Side-chain changes in a nanobody against endoribonuclease YbeY

The surface covered by this nanobody lies on YbeY from the Patescibacteria group and consists of helices and neighboring loops, with a mix of hydrophobic, polar and charged residues. All structures and binding effects below were predicted rather than measured, so experiments might show something different.

Target sequence: MITVLVRTESHFPVGRNKIQKAVVDALSDTVKRDTEVSVSIVGDRQMKQLNKQYRDKDYATDVLSFGLNDPTHDGTPFVESPDGVLRLGDIVVSYPQAVEEAAAENKMVDDQIVFLVLHGLNHLLGIHHPE

Starting nanobody: EVQLVESGGGLVQPGRSLTLSCAASGFSLGSASVGWYRQAPGKQRELVAAILGRFLMYADSVKGRFTISRDNAKNSIYLQMNSLRPEDTALYYCAAAEIIDYDINNYWGQGTQVTVSS

Modelled complex:
Amino acid sequence: MITVLVRTESHFPVGRNKIQKAVVDALSDTVKRDTEVSVSIVGDRQMKQLNKQYRDKDYATDVLSFGLNDPTHDGTPFVESPDGVLRLGDIVVSYPQAVEEAAAENKMVDDQIVFLVLHGLNHLLGIHHPE
Amino acid sequence: EVQLVESGGGLVQPGRSLTLSCAASGFSLGSASVGWYRQAPGKQRELVAAILGRFLMYADSVKGRFTISRDNAKNSIYLQMNSLRPEDTALYYCAAAEIIDYDINNYWGQGTQVTVSS
Repeated sequence: MITVLVRTESHFPVGRNKIQKAVVDALSDTVKRDTEVSVSIVGDRQMKQLNKQYRDKDYATDVLSFGLNDPTHDGTPFVESPDGVLRLGDIVVSYPQAVEEAAAENKMVDDQIVFLVLHGLNHLLGIHHPE
Repeated sequence: EVQLVESGGGLVQPGRSLTLSCAASGFSLGSASVGWYRQAPGKQRELVAAILGRFLMYADSVKGRFTISRDNAKNSIYLQMNSLRPEDTALYYCAAAEIIDYDINNYWGQGTQVTVSS
């Protein structure tokens, strides 16, 4: 089972079912165990704070992702979750940035949000650079 | 032993086409997320195209010109590159990610050079 937890500030009109379906469809052939992904839709103020805190960049960006199952960064051995769920991580999307980008490309805001979520998911899977 | 081996790069004139191939061994591409990335001299590596489950993603610069595909029977992925431009000149990498238990395993090829010049 793939669980997609969508959280948004109450004044941002987002299609949460569309986001959930897109992430489920993107992971359905890749995961073999119960998997959880968190998606947060935020404003630019919160995005700027996150980008500064975790990337040391003092500006808002359109999407950030944070891997919750990266136990090797501090050398701690991976411990299997008590409930058997793979928690893949968090994806954070700026609603104002998505609106601007959708307008620039003449697309619906919900379609742009889904694209940014899938881009964040690709980052959580680690297929973006060799190290 | 896991390997991704790219092929199909070369020197081509602007406006021509190339097909890149990536053959996987040691694991199955059918349950992996896969993609093509490229790195031009002096630039950071960038996503070109990816398959995440049923979704196809493309960089804006290649939309309508490039097509990614997967052939699970041949355990291979492909990148069809049409209407090539000089700015497409780069080293192109095949990449895959699979999830085993609580681990995400990433695999990368060594790359194949594409040069678009008259």

Numbering runs sequentially along each chain rather than following an antibody scheme. Each design was made from, and compared with, the parent sequence, meaning the best one up to that point.

1. With S33L and I99S on the binder, predicted binding went down against the parent sequence. In CDR3, I99 had rested on target T30, L86 and L125, while S33 in CDR1 only grazed target T30, L125 and I127. The design had no reliable bound structure. Serine probably left a hydrophobic patch uncovered, though the leucine may also have contributed.

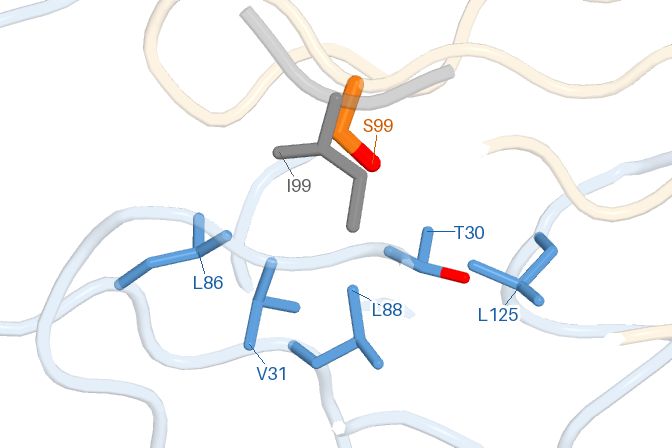
I99S laid onto the parent's pose, with the old side chain gray, the new one orange and target T30, L86 and L125 among the blue residues. Only one of the repeated predictions is pictured each time, with dashes for its possible hydrogen bonds; a bond that most other predictions lack is treated as absent in the text.

2. With L52W and A95L, the modelled complex seemed more loosely bound. L52 in CDR2 had sat against target L121 and N122, and binder A95 had brushed target I127. Both changes added bulk, so crowding was plausible, but there was no dependable pose to confirm it.

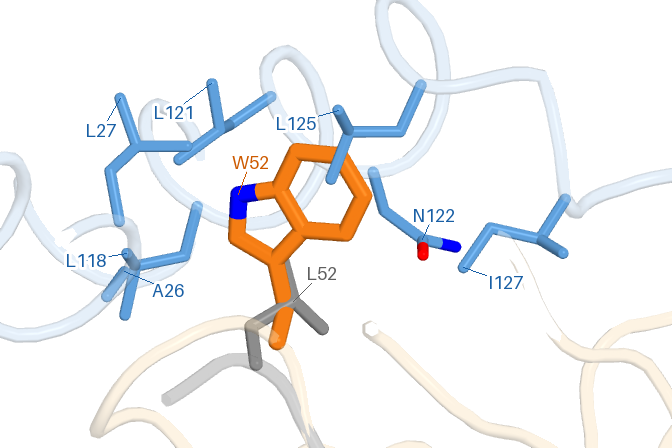
L52W laid onto the parent's pose, near target A26, L121 and N122.

3. After S31G and V34W, the complex was predicted to form about as readily, and the parent sequence stayed. Both CDR1 positions remained marginal, 31 near target D29 and T30, and 34 near target I127. Elsewhere, binder L52 gained contact with target A26 while binder R45 lost target P130. The tryptophan was perhaps tolerated because it pointed away from the interface.

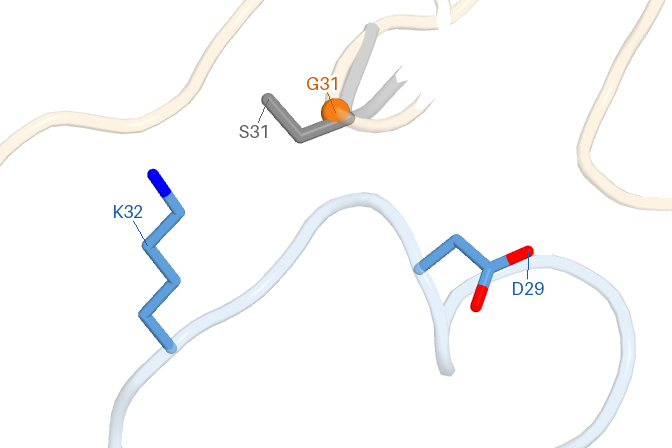
S31G beside target D29 and K32.

4. The computed effect of S33H and Y102H on binding was unfavorable. Y102 in CDR3 had hydrogen-bonded to target R33 and E80 and lain against F78, G84 and L86 in the target's loops. The new design could not be placed with confidence. A smaller, more polar ring may have covered those loops poorly, or histidine may have crowded binder position 33.

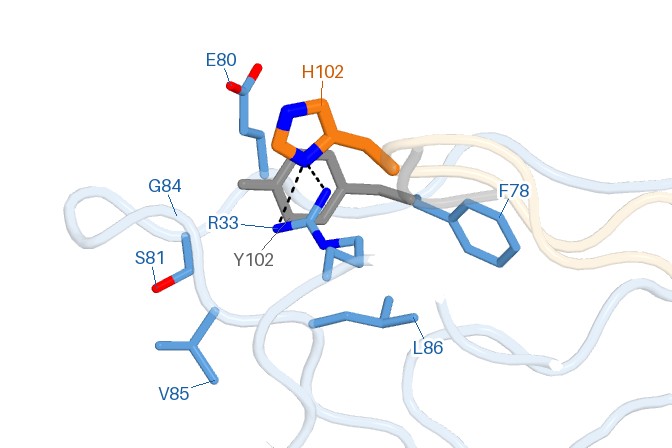
Y102H among target R33, F78, E80 and L86.

5. For the L52Y and D101E design, predicted binding strength shrank. Binder D101 had formed a salt bridge with target R33, and glutamate kept the charge needed for it. No trustworthy pose emerged, but a second setback with an aromatic at binder position 52 suggested limited room beside target L121 and N122.

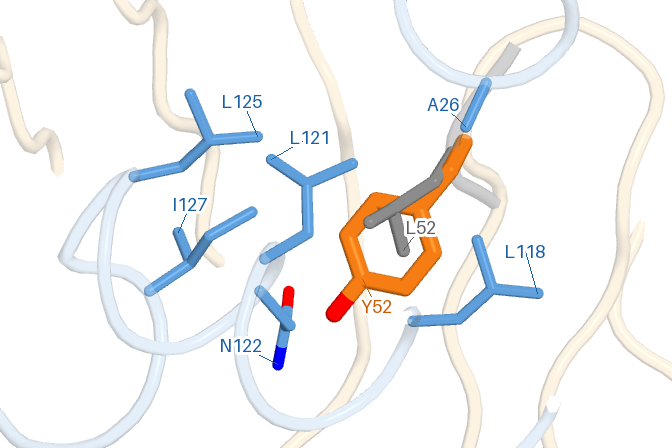
L52Y laid onto the parent's pose, near target L118, L121 and N122.

6. Modelling Y102T and N106T suggested poorer binding to the target. Binder N106 had hydrogen-bonded to the backbone of target L125 and leaned on G126. Threonine might have been too short to keep that bond or to replace the ring at binder position 102, although the new geometry remained uncertain.

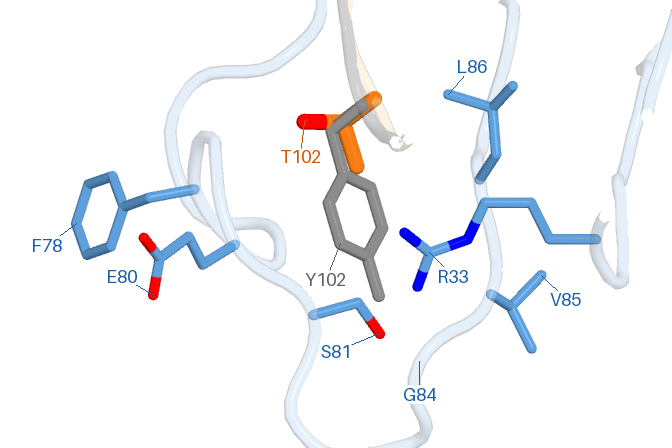
Y102T with target R33, F78, E80 and L86.

7. S33R and G53A on the binder lowered expected binding relative to the parent sequence. G53 had made a backbone-to-backbone hydrogen bond with target A26, an approach close enough that even a methyl group might interfere. Arginine also brought a long, charged side chain toward target L125 and I127. With no convincing pose, either explanation remained possible.

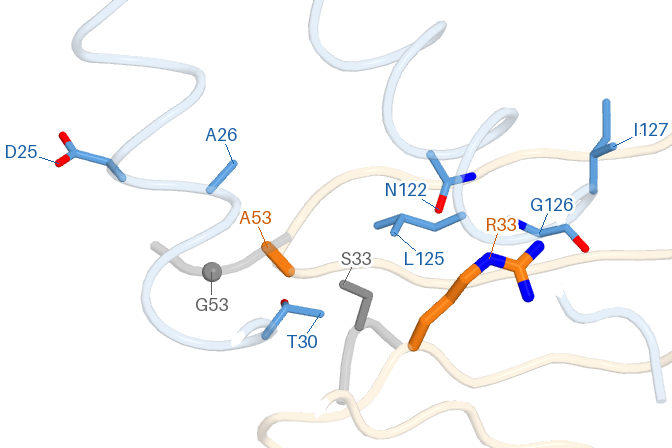
S33R and G53A near target A26, T30, L125 and I127.

8. With S33V and D101G, the modelled complex seemed far more tightly bound, and this design became the parent sequence. V33 settled against target L125 and I127, which serine had only skimmed. G101 gave up the salt bridge to target R33 but hydrogen-bonded to it through the backbone. A compact hydrophobic group plausibly filled a small gap, and glycine may have let CDR3 fit better, but their contributions were not separated.

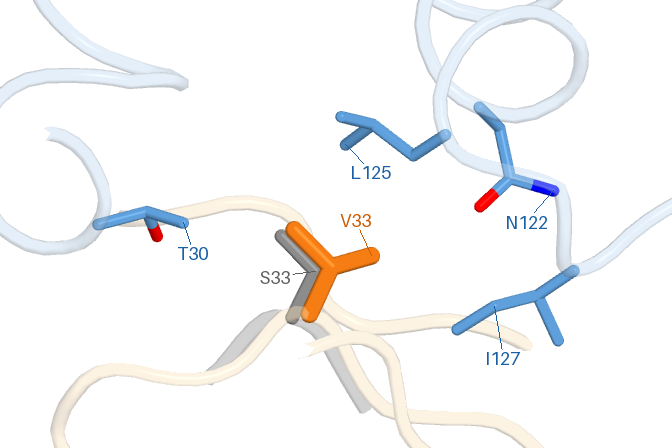
S33V beside target T30, N122, L125 and I127.

9. After Y102E and D103F, the complex was predicted to form less readily. E102 gained a salt bridge with target R33, but sat near the like charge of target E80 and lost tyrosine's contacts with S81, G84 and L86. The backbone bond from binder G101 disappeared too, while position 103 made no lasting contact before or after. An ion pair appeared to be a poor trade for the ring.

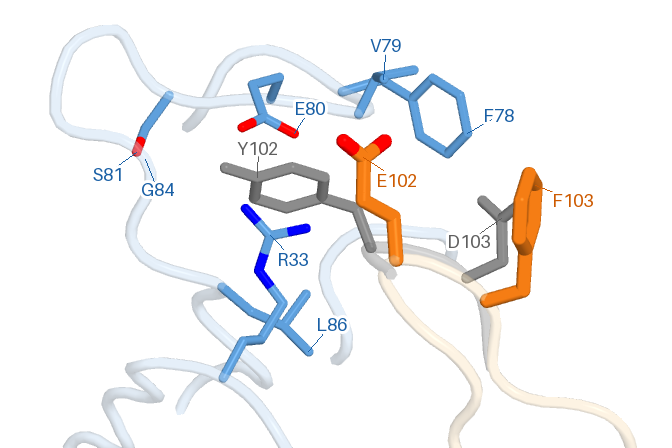
Y102E and D103F with target R33, F78, E80 and L86.

10. The computed effect of L29V and R54K on binding was favorable, and both were carried forward. R54 had hardly reached target D25, whereas K54 lay against it and formed a salt bridge, despite the nearby positive charge of target K21. Binder position 29 had no stable target contact in either form. Lysine was therefore the likelier cause, though an indirect effect of valine on CDR1 remained possible.

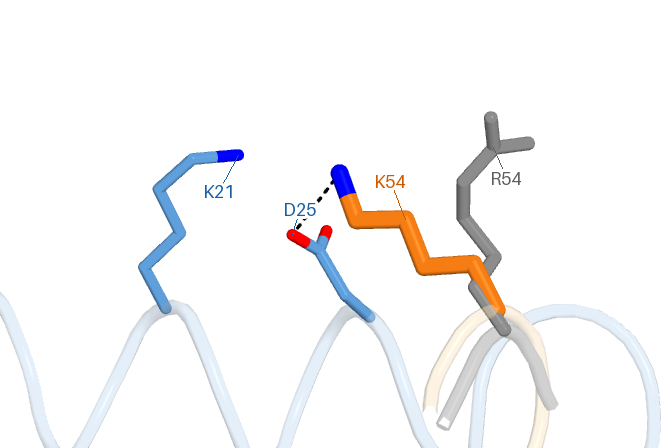
R54K with target K21 and D25.

11. For the F55P and G101V design, predicted binding strength fell sharply. F55 had covered A22, D25, A26 and L118 on the target's helices, and G101 had supplied the backbone bond to target R33. No reliable pose was found. Proline removed the aromatic surface, and both changes restricted the backbone, so either loop could have been disturbed.

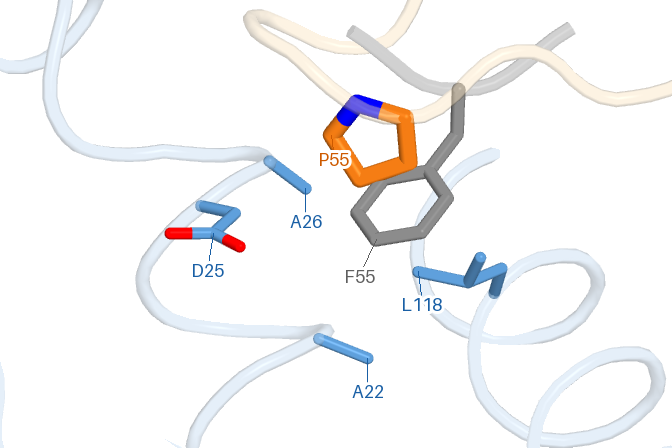
F55P beside target A22, D25, A26 and L118.

12. Modelling S31T and I99F pointed to weaker binding. F99 kept isoleucine's contacts with target T30 and L86 and added V31 and L125, while binder T31 stayed peripheral. However, binder A97 lost contact with target L125, and binder I104 with target L88. The larger ring may have made its contacts at its neighbors' expense.

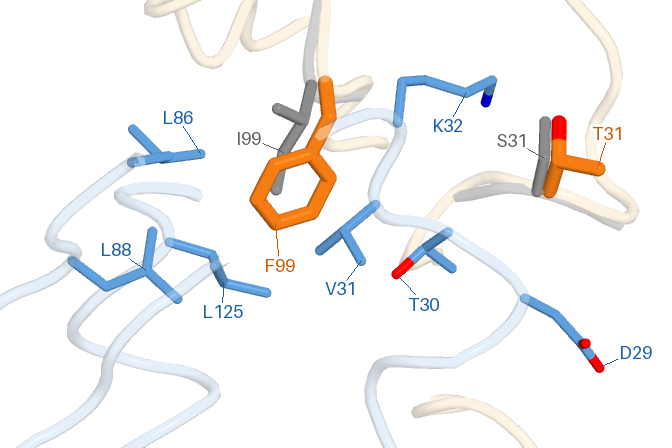
I99F and S31T near target T30, V31, L86 and L125.

13. A97M and N106T on the binder brought predicted binding down. M97 reached the same target residues as alanine, L125 and I127. T106 lost the hydrogen bond to the backbone of target L125 and kept only glancing contact. Binder S31 gained a backbone hydrogen bond with target T30, but binder I104 lost target L88. As in design 6, losing asparagine was a plausible cost that was not tested alone.

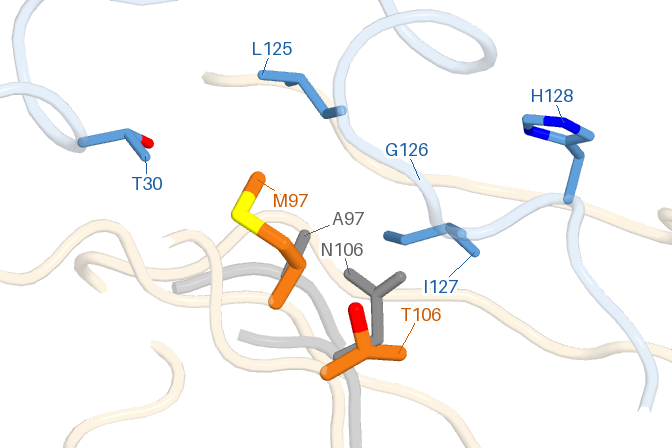
N106T and A97M beside target L125, G126 and I127.

14. With F55G and I99Y, the modelled complex seemed far more loosely bound. Glycine removed the ring that had covered the target's helices, and tyrosine put a large, polar-tipped group where isoleucine had met target T30 and L86. The pose was unresolved, but two hydrophobic contact areas may have suffered at once.

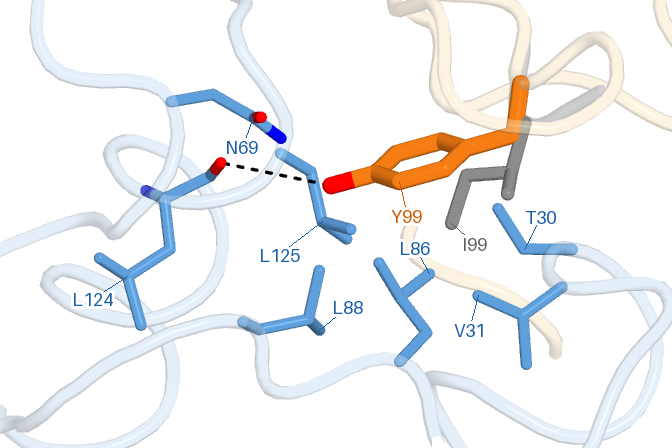
I99Y among target T30, V31, L86, L88 and L125.

15. After A97L and I99L, the complex was predicted to form much less readily. A97 had fitted against target L125 and I127, and I99 against target T30 and L86. Both positions stayed hydrophobic, yet no dependable pose remained. That suggested a problem of shape, from extra bulk at 97, altered branching at 99, or both.

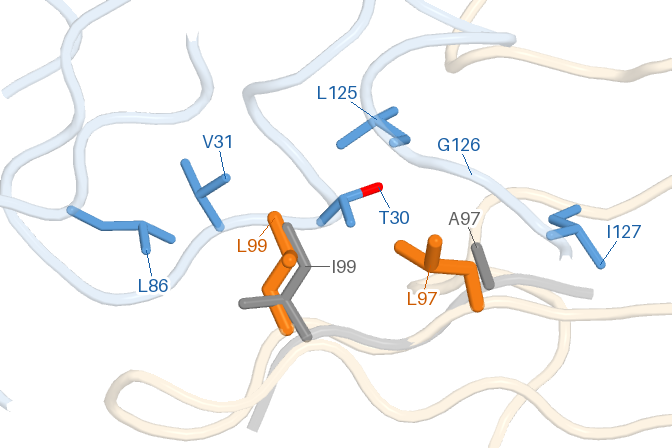
I99L and A97L near target T30, L86, L125 and I127.

16. The computed effect of M57L, Y102F and D103T on binding was favorable, and all three were kept. F102 lost tyrosine's hydrogen bond to target R33 but still lay against it, and added contacts with target F78, S81 and V85. L57 touched target L118 and H119 as methionine had, while T103 lost aspartate's faint contact with target F78. Broader packing by the ring was the most visible explanation, though none of the changes was isolated.

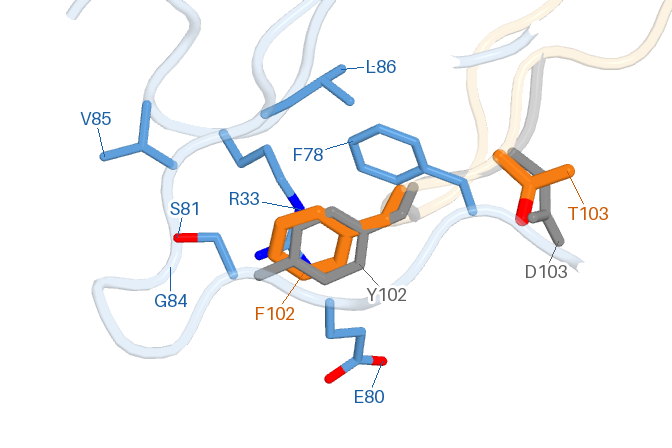
Y102F and D103T with target R33, F78, S81, V85 and L86.

Design 16 was the best overall, with a confidently modelled interface and far better predicted binding than the start. It carried L29V, S33V, R54K, M57L, D101G, Y102F and D103T.

Final nanobody: EVQLVESGGGLVQPGRSLTLSCAASGFSVGSAVVGWYRQAPGKQRELVAAILGKFLLYADSVKGRFTISRDNAKNSIYLQMNSLRPEDTALYYCAAAEIIGFTINNYWGQGTQVTVSS

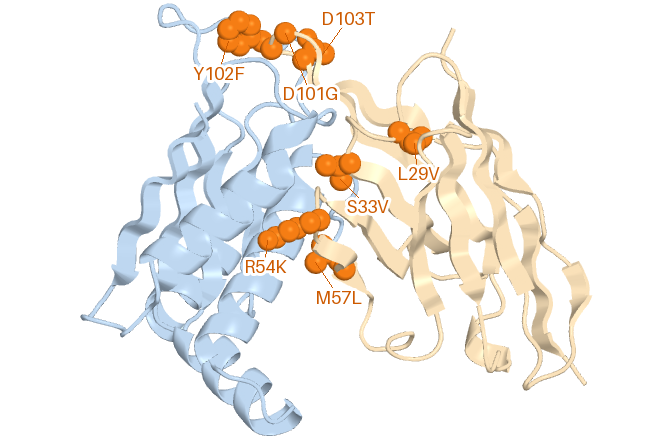
The whole final complex, with the target pale blue, the binder pale orange and side chains that differ from the start as orange spheres.

Because changes always came in groups, the preferences at single positions are inferences. Around target T30, L86, L121 and L125, the predictions favored closely fitted aliphatic side chains on the binder: V33, L52 and I99, supported by I104 and a small A97. They favored aromatic rings in two places, binder F55 over the helices at target A22, A26 and L118, and binder F102 against target R33 and the loop from F78 to L86.

The favored polar contacts paired binder K54 with target D25, binder N106 with the backbone of target L125 and I127, and the backbones of binder G53 and G101 with target A26 and R33, respectively. Framework Y37 and W108, which were never varied, met target N122 and H128.

Designs were predicted to bind worse when they included aromatics at binder positions 52 or 99, residues larger than valine at 33, extra bulk at 97, or loss of the rings at 55 and 102. The same went for every tested replacement of G53, I99, G101 or N106, so the predictions favored leaving those in place.